Interviewer: Let's begin with the starting design, a 63-residue minibinder against a bacterial zinc transporter, or possibly one domain of it.

Target: MSHSHTPHSHSHSGAGHSHDEPGAMSFPEKMARLLEHWIAHNEDHAASYRDWAGKAGENHIPEAKALLEEAAEMTGRISEKFERAAGIVKKI

Starting binder: SPEDDAEFERVPALHRAAWRRYRRAVRNNREGFLSEPVRDALRYLREVEAELERVIARWLASN

Predicted starting complex, target first:
């Protein structure tokens, strides 16, 4: 939670979120792109957790290594949810 | 807007590159926990993440 930069002025109740304006990206299209970004972000984090798990193992801290490896695996399962959500919004 | 869409393509690529640099620094580190090369790569990664957050916010706000 490093920022207060949520979307600024477009939180108004607009029944038209499912209706695309010409030249504008729809809510489902934007959400799919955001989810794809989150998946890529998760891949970077998971890879980093595995690198640090390796460091923990080299430093004889096997319990930390195991937890970091578990965190990487859990991150992959989160990404599976994002993939399924992206698939749903792309079909709308 | 096309400009916001272009930034939303460019800045995530910079972010992926910043992660690769940081991960390389960690893997190559033979001195202490957070050697200077690791700290420098992490600082850069944090700077790119701040820019990415601004780009995402602008992109989400664009029509």

How does the binder sit?

Designer: Every structure and binding outcome here is a computed prediction, not a measurement. The binder has two helices joined by a loop. On its first helix, E9, R16, R23 and R27 form salt bridges: E9 with target R33, R16 with target D44, and the other two with target D51. Binder W19 rests against target D44, H45 and S48. The end of that helix and the loop meet target W52 and K55, while the second helix lies along target H37, R33 and K30.

Interviewer: Is V26W together with E49H harmful or helpful?

Designer: Harmful, apparently, with a large predicted loss. Binder V26, on the first helix, nestles against target W52 and K55 and makes a backbone hydrogen bond to K55. Binder E49, on the second, only grazes target H41. The variant has no reliable pose. Tryptophan may be too bulky for the valine's place, but the two edits can't be separated here.

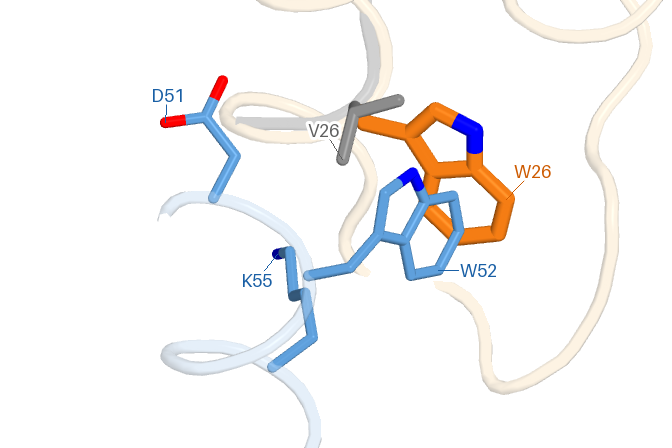
Binder edit V26W near target D51, W52 and K55, with the old side chain gray, the new one orange and target residues blue. The close-ups each come from a single predicted structure, whose polar contacts are dashed; the text goes by what most predictions agree on, which may be fewer bonds.

Interviewer: So if I introduce D40A into the starting design, does binding go down?

Designer: No, it is predicted to hold steady. This second-helix position has no lasting contact with the target as either aspartate or alanine, which probably explains why the charge matters little. The edit isn't kept.

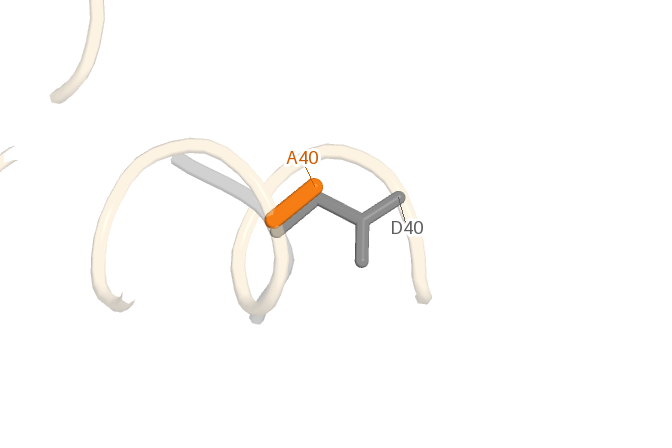
Binder edit D40A, with no target residue close enough to draw.

Interviewer: Is the E49N variant worth synthesizing if my goal is tighter binding?

Designer: No, it is expected to bind far worse. With asparagine there, the binder can't be placed with confidence, and the glutamate's faint contact with target H41 doesn't explain so large an effect. Since changing this position alone is so costly, the earlier loss can't simply be blamed on V26W.

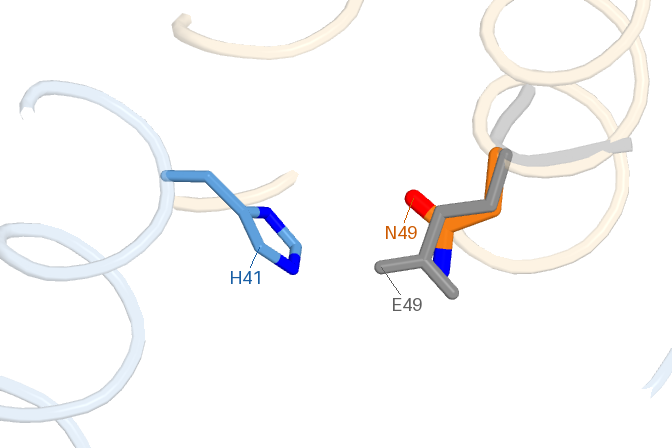
Binder edit E49N beside target H41.

Interviewer: Is G32P better, worse, or the same as the best design so far?

Designer: Better, by prediction, and it is carried forward. Binder G32 sits in the loop without a steady partner, whereas proline lies against target W52 and K55. Its ring offers a nonpolar surface to the indole and the lysine's carbon chain, and it may also stiffen the loop.

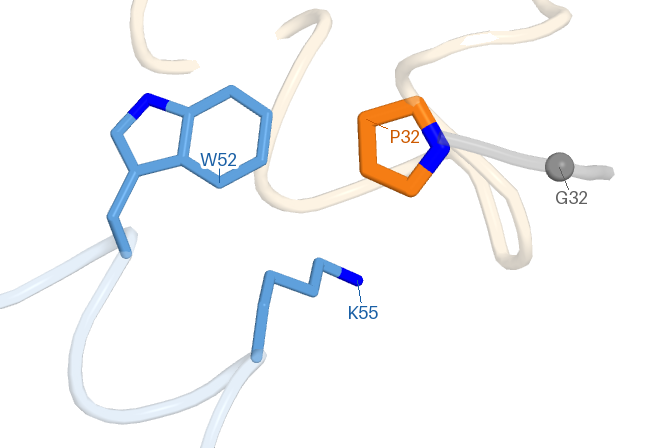
Binder edit G32P with target W52 and K55.

Interviewer: On top of that, does H15D hurt or help?

Designer: It helps predicted binding, so it stays too. In the design with P32, binder H15 on the first helix only brushes target H41. The aspartate ends up near target D44, where like charges should repel. Binder F8 does gain packing against target H37, so a small shift in fit may contribute, but the local contacts don't explain the gain.

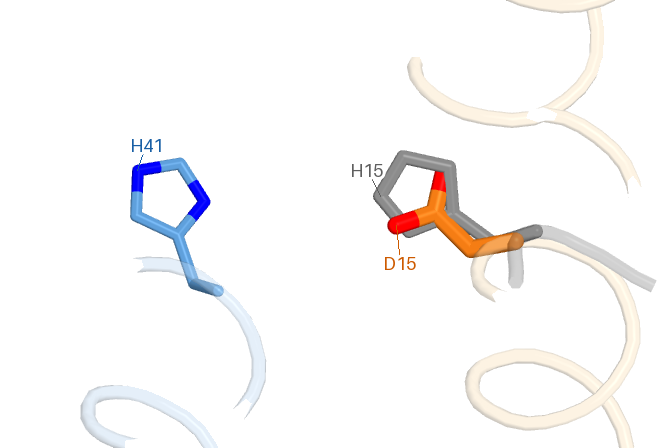
Binder edit H15D beside target H41.

Interviewer: If I then introduce E9V, does binding go down?

Designer: Yes, predicted binding drops steeply. Binder E9 makes a salt bridge with target R33, and valine has neither the charge nor the reach for that. The variant finds no dependable pose, which suggests the bridge helps hold this end of the first helix in place.

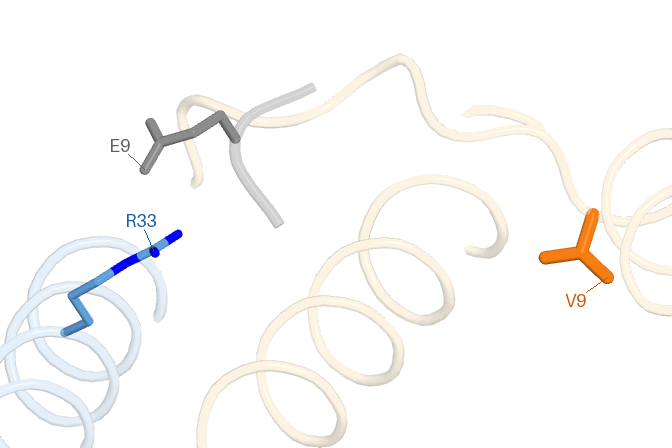
Binder edit E9V with target R33.

Interviewer: Would E53P be worth making for tighter binding?

Designer: Probably not; computed binding looks unchanged. Neither residue at this second-helix position steadily touches the target. Proline can distort a helix, and binder F8 and L52 both lose their packing against target H37, though at no evident cost. The best design so far still carries just G32P and H15D.

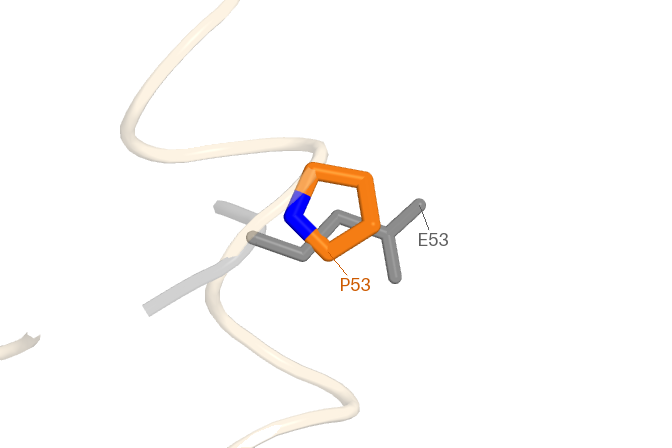
Binder edit E53P, with no target residue near enough to show.

Interviewer: Can you tell me whether P32W with N63L is better, worse, or the same?

Designer: Far worse, as modelled. In the loop, tryptophan still meets target W52 and K55, but neighbouring binder F33 comes away from W52. At the binder's tail, N63 skims target E21 and G23 through M25, while leucine settles against target F27 and K30. Binder L60 and S62 lose backbone hydrogen bonds to K30, although S62 gains another hydrogen bond to it. Either edit could be unsettling its neighbours, and neither is kept.

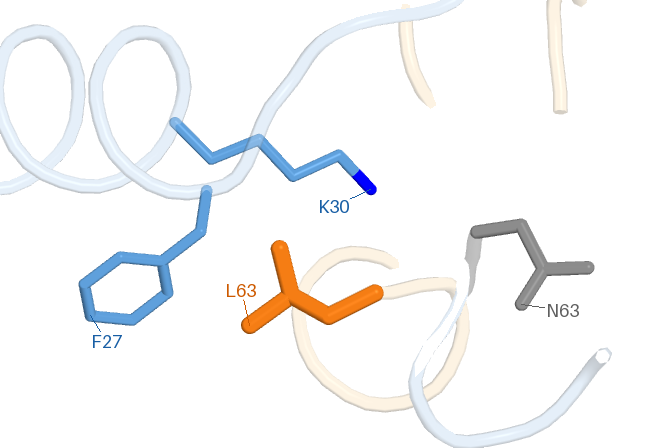
Binder edit N63L with target F27 and K30.

Interviewer: Is R27G with F33P harmful or helpful?

Designer: Harmful, according to the prediction. Binder R27, late in the first helix, packs and forms a salt bridge with target D51 and has a backbone hydrogen bond to target K55. Glycine keeps only a glancing touch on K55. In the loop, proline gives up F33's contact with target W52. Binder L34 moves onto W52, but P32 loses both W52 and K55, and V26 loses its packing on K55. The whole patch seems to loosen, and either edit might be responsible.

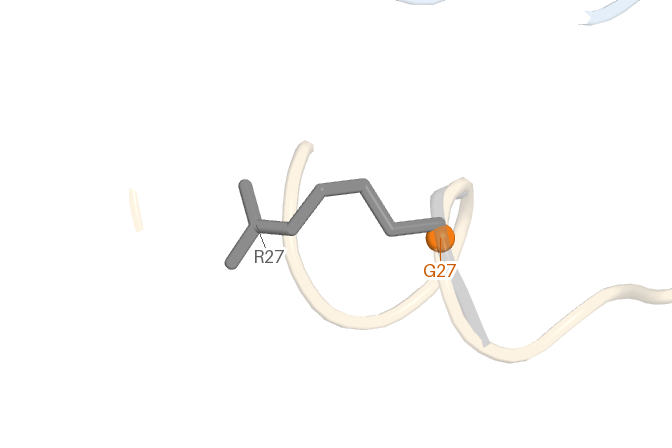
Binder edit R27G, with no target residue close enough to draw.

Interviewer: And if I introduce W19Q, does binding fall?

Designer: Yes, the predicted fall is large. Binder W19, in the middle of the interface, spreads its ring across target D44, H45 and S48. Glutamine reaches only D44. A smaller, flexible, polar side chain apparently can't replace that broad, flat surface.

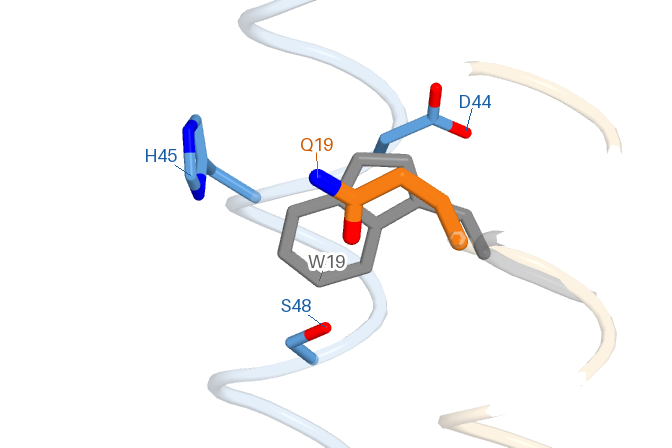
Binder edit W19Q with target D44, H45 and S48.

Interviewer: Is the R23V variant worth synthesizing?

Designer: No, its expected binding is much weaker. One turn along the helix from W19, binder R23 stretches over target A47, S48 and D51 and pairs its charge with D51. With valine, no convincing pose emerges. The arginine's length and charge disappear together, and both may matter.

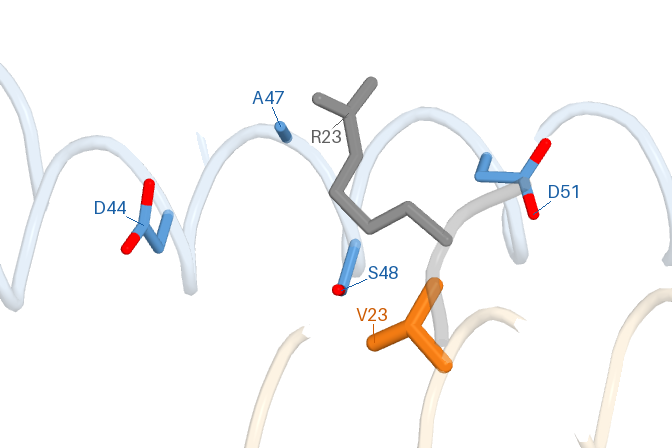
Binder edit R23V with target D44, A47, S48 and D51.

Interviewer: How does P32F with W59L compare with the best design so far?

Designer: It is predicted to be far worse. Binder P32 rests on target W52 and K55. At the opposite end of the interface, binder W59 on the second helix lies against target K30 and R33, with a backbone hydrogen bond to K30. The variant can't be positioned reliably. Phenylalanine may crowd the loop, or leucine may cover too little surface, and this pair can't tell us which.

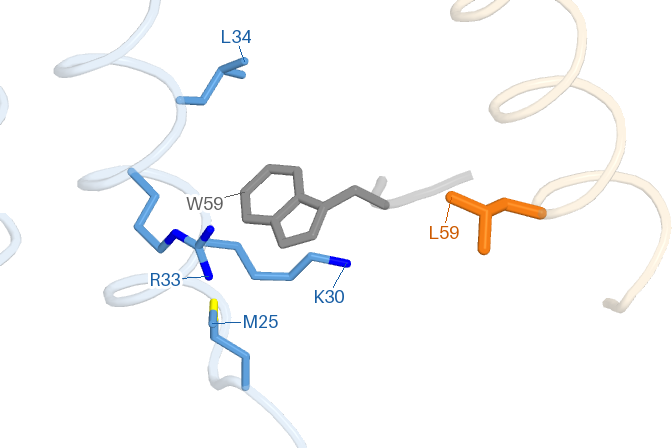
Binder edit W59L with target M25, K30, R33 and L34.

Interviewer: Is D40A harmful or helpful now that G32P and H15D are in place?

Designer: Neither, apparently; predicted binding is again about the same. Binder position 40 still has no steady partner on the target with either side chain, and the aspartate stays.

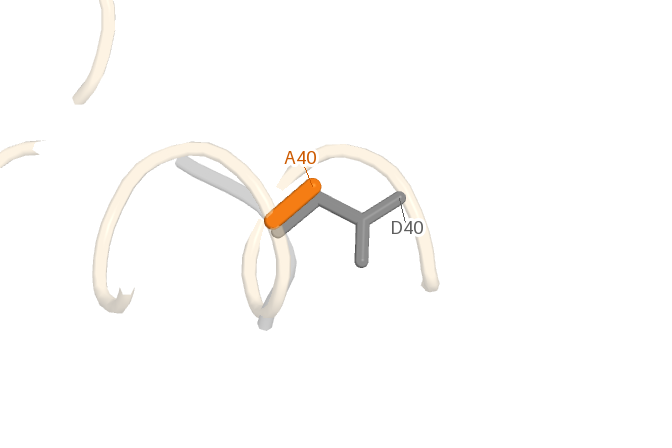
Binder edit D40A, with no target residue within drawing range.

Interviewer: If I introduce P12V and N29S together, does binding go down?

Designer: No, it is predicted to go up, and both edits join the best design so far. On the first helix, binder P12 has no steady contact, while valine lightly touches target R33 and H37. In the loop, serine keeps the backbone hydrogen bond that N29 makes to target K55. Elsewhere, binder W59 gains packing on target L34, and binder L52 eases off target H37. Removing a proline may let the helix sit more comfortably, but neither edit can take the credit alone.

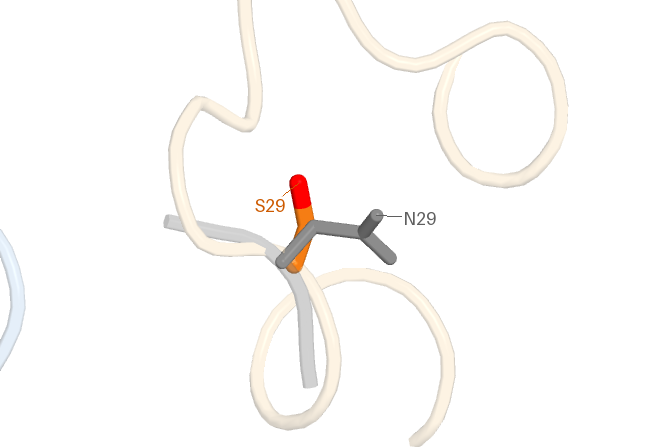
Binder edit N29S, with no target residue near enough to show.

Interviewer: Is adding E9W worthwhile if I want tighter binding?

Designer: No, modelled binding is far worse. Tryptophan lies against target R33 but can't make the glutamate's salt bridge, and binder W59 loses its contact with target L34. Taken with E9V, this suggests that the position needs its negative charge, since neither a small nor a large hydrophobic residue replaces it.

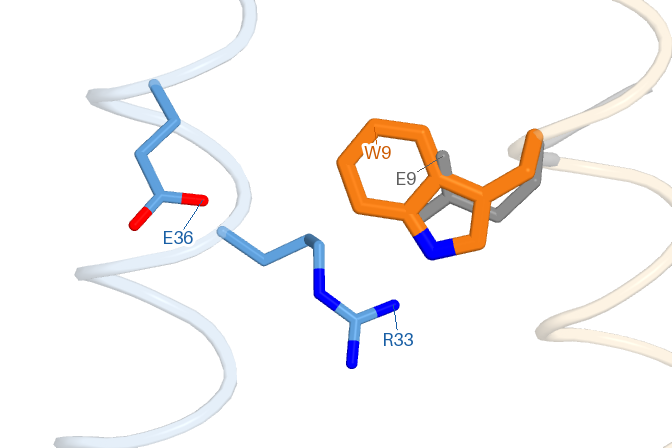
Binder edit E9W with target R33 and E36.

Interviewer: Is V12F with L52Y better, worse, or the same?

Designer: Worse, by prediction, so neither is kept. Phenylalanine trades the valine's light touch on target R33 and H37 for packing against target A40. On the second helix, tyrosine only grazes target H37, as the leucine does, and binder I56 loses its packing there. One or both of the larger rings may be nudging the helices out of their fit.

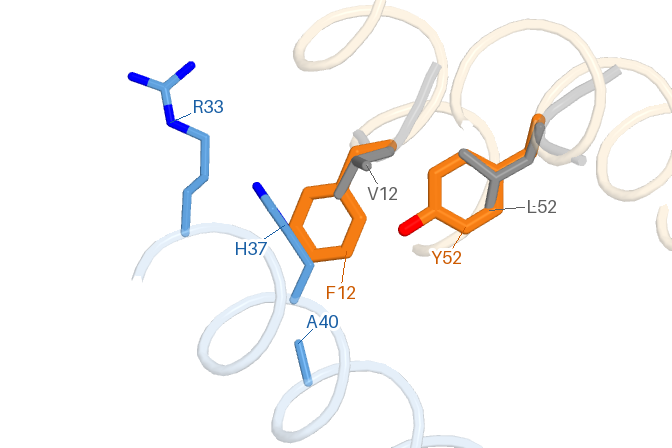
Binder edits V12F and L52Y with target R33, H37 and A40.

Interviewer: Which design comes out best overall?

Designer: The one carrying P12V, H15D, N29S and G32P. It is predicted to bind far better than the start, and its interface is modelled with confidence.

Final binder: SPEDDAEFERVVALDRAAWRRYRRAVRNSREPFLSEPVRDALRYLREVEAELERVIARWLASN

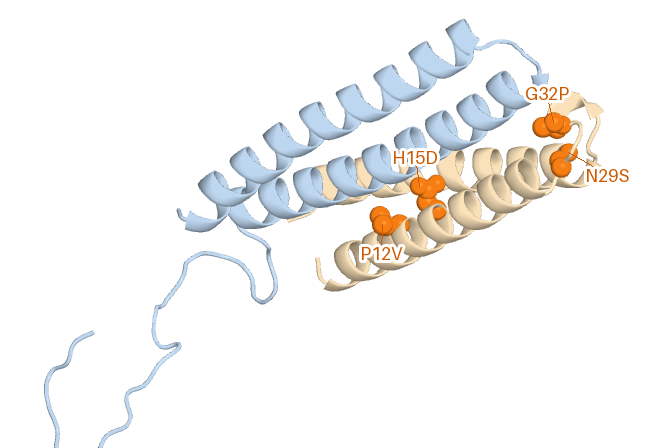
The whole final complex, with the target pale blue, the binder pale orange and the side chains that differ from the start as orange spheres.

Interviewer: So what does this target want from a binder?

Designer: The predictions favor a helix with matching charges on either side of a broad aromatic residue. That means glutamate at binder position 9 for target R33, tryptophan at 19 across target D44, H45 and S48, and arginine at 23 for target D51. Single edits support each of those. Binder R27 also pairs with D51, and R16 with target E43 and D44, though their separate contributions are untested.

At one end, the predictions favor nonpolar packing around target W52 and K55, from a compact proline at binder position 32 alongside V26 and F33. At the other, binder W59 covers target M25, K30, R33 and L34, with binder I56 on target H37. They also favor V12 and S29 as a pair, and aspartate at 15 and glutamate at 49 for reasons the contacts leave unclear.

They argue against trading salt bridges for hydrophobic side chains or shrinking W19. Extra bulk deserves caution too: every variant that puts an aromatic ring at binder position 12, 26, 32 or 52 is predicted to bind worse, although each of those edits comes paired with another.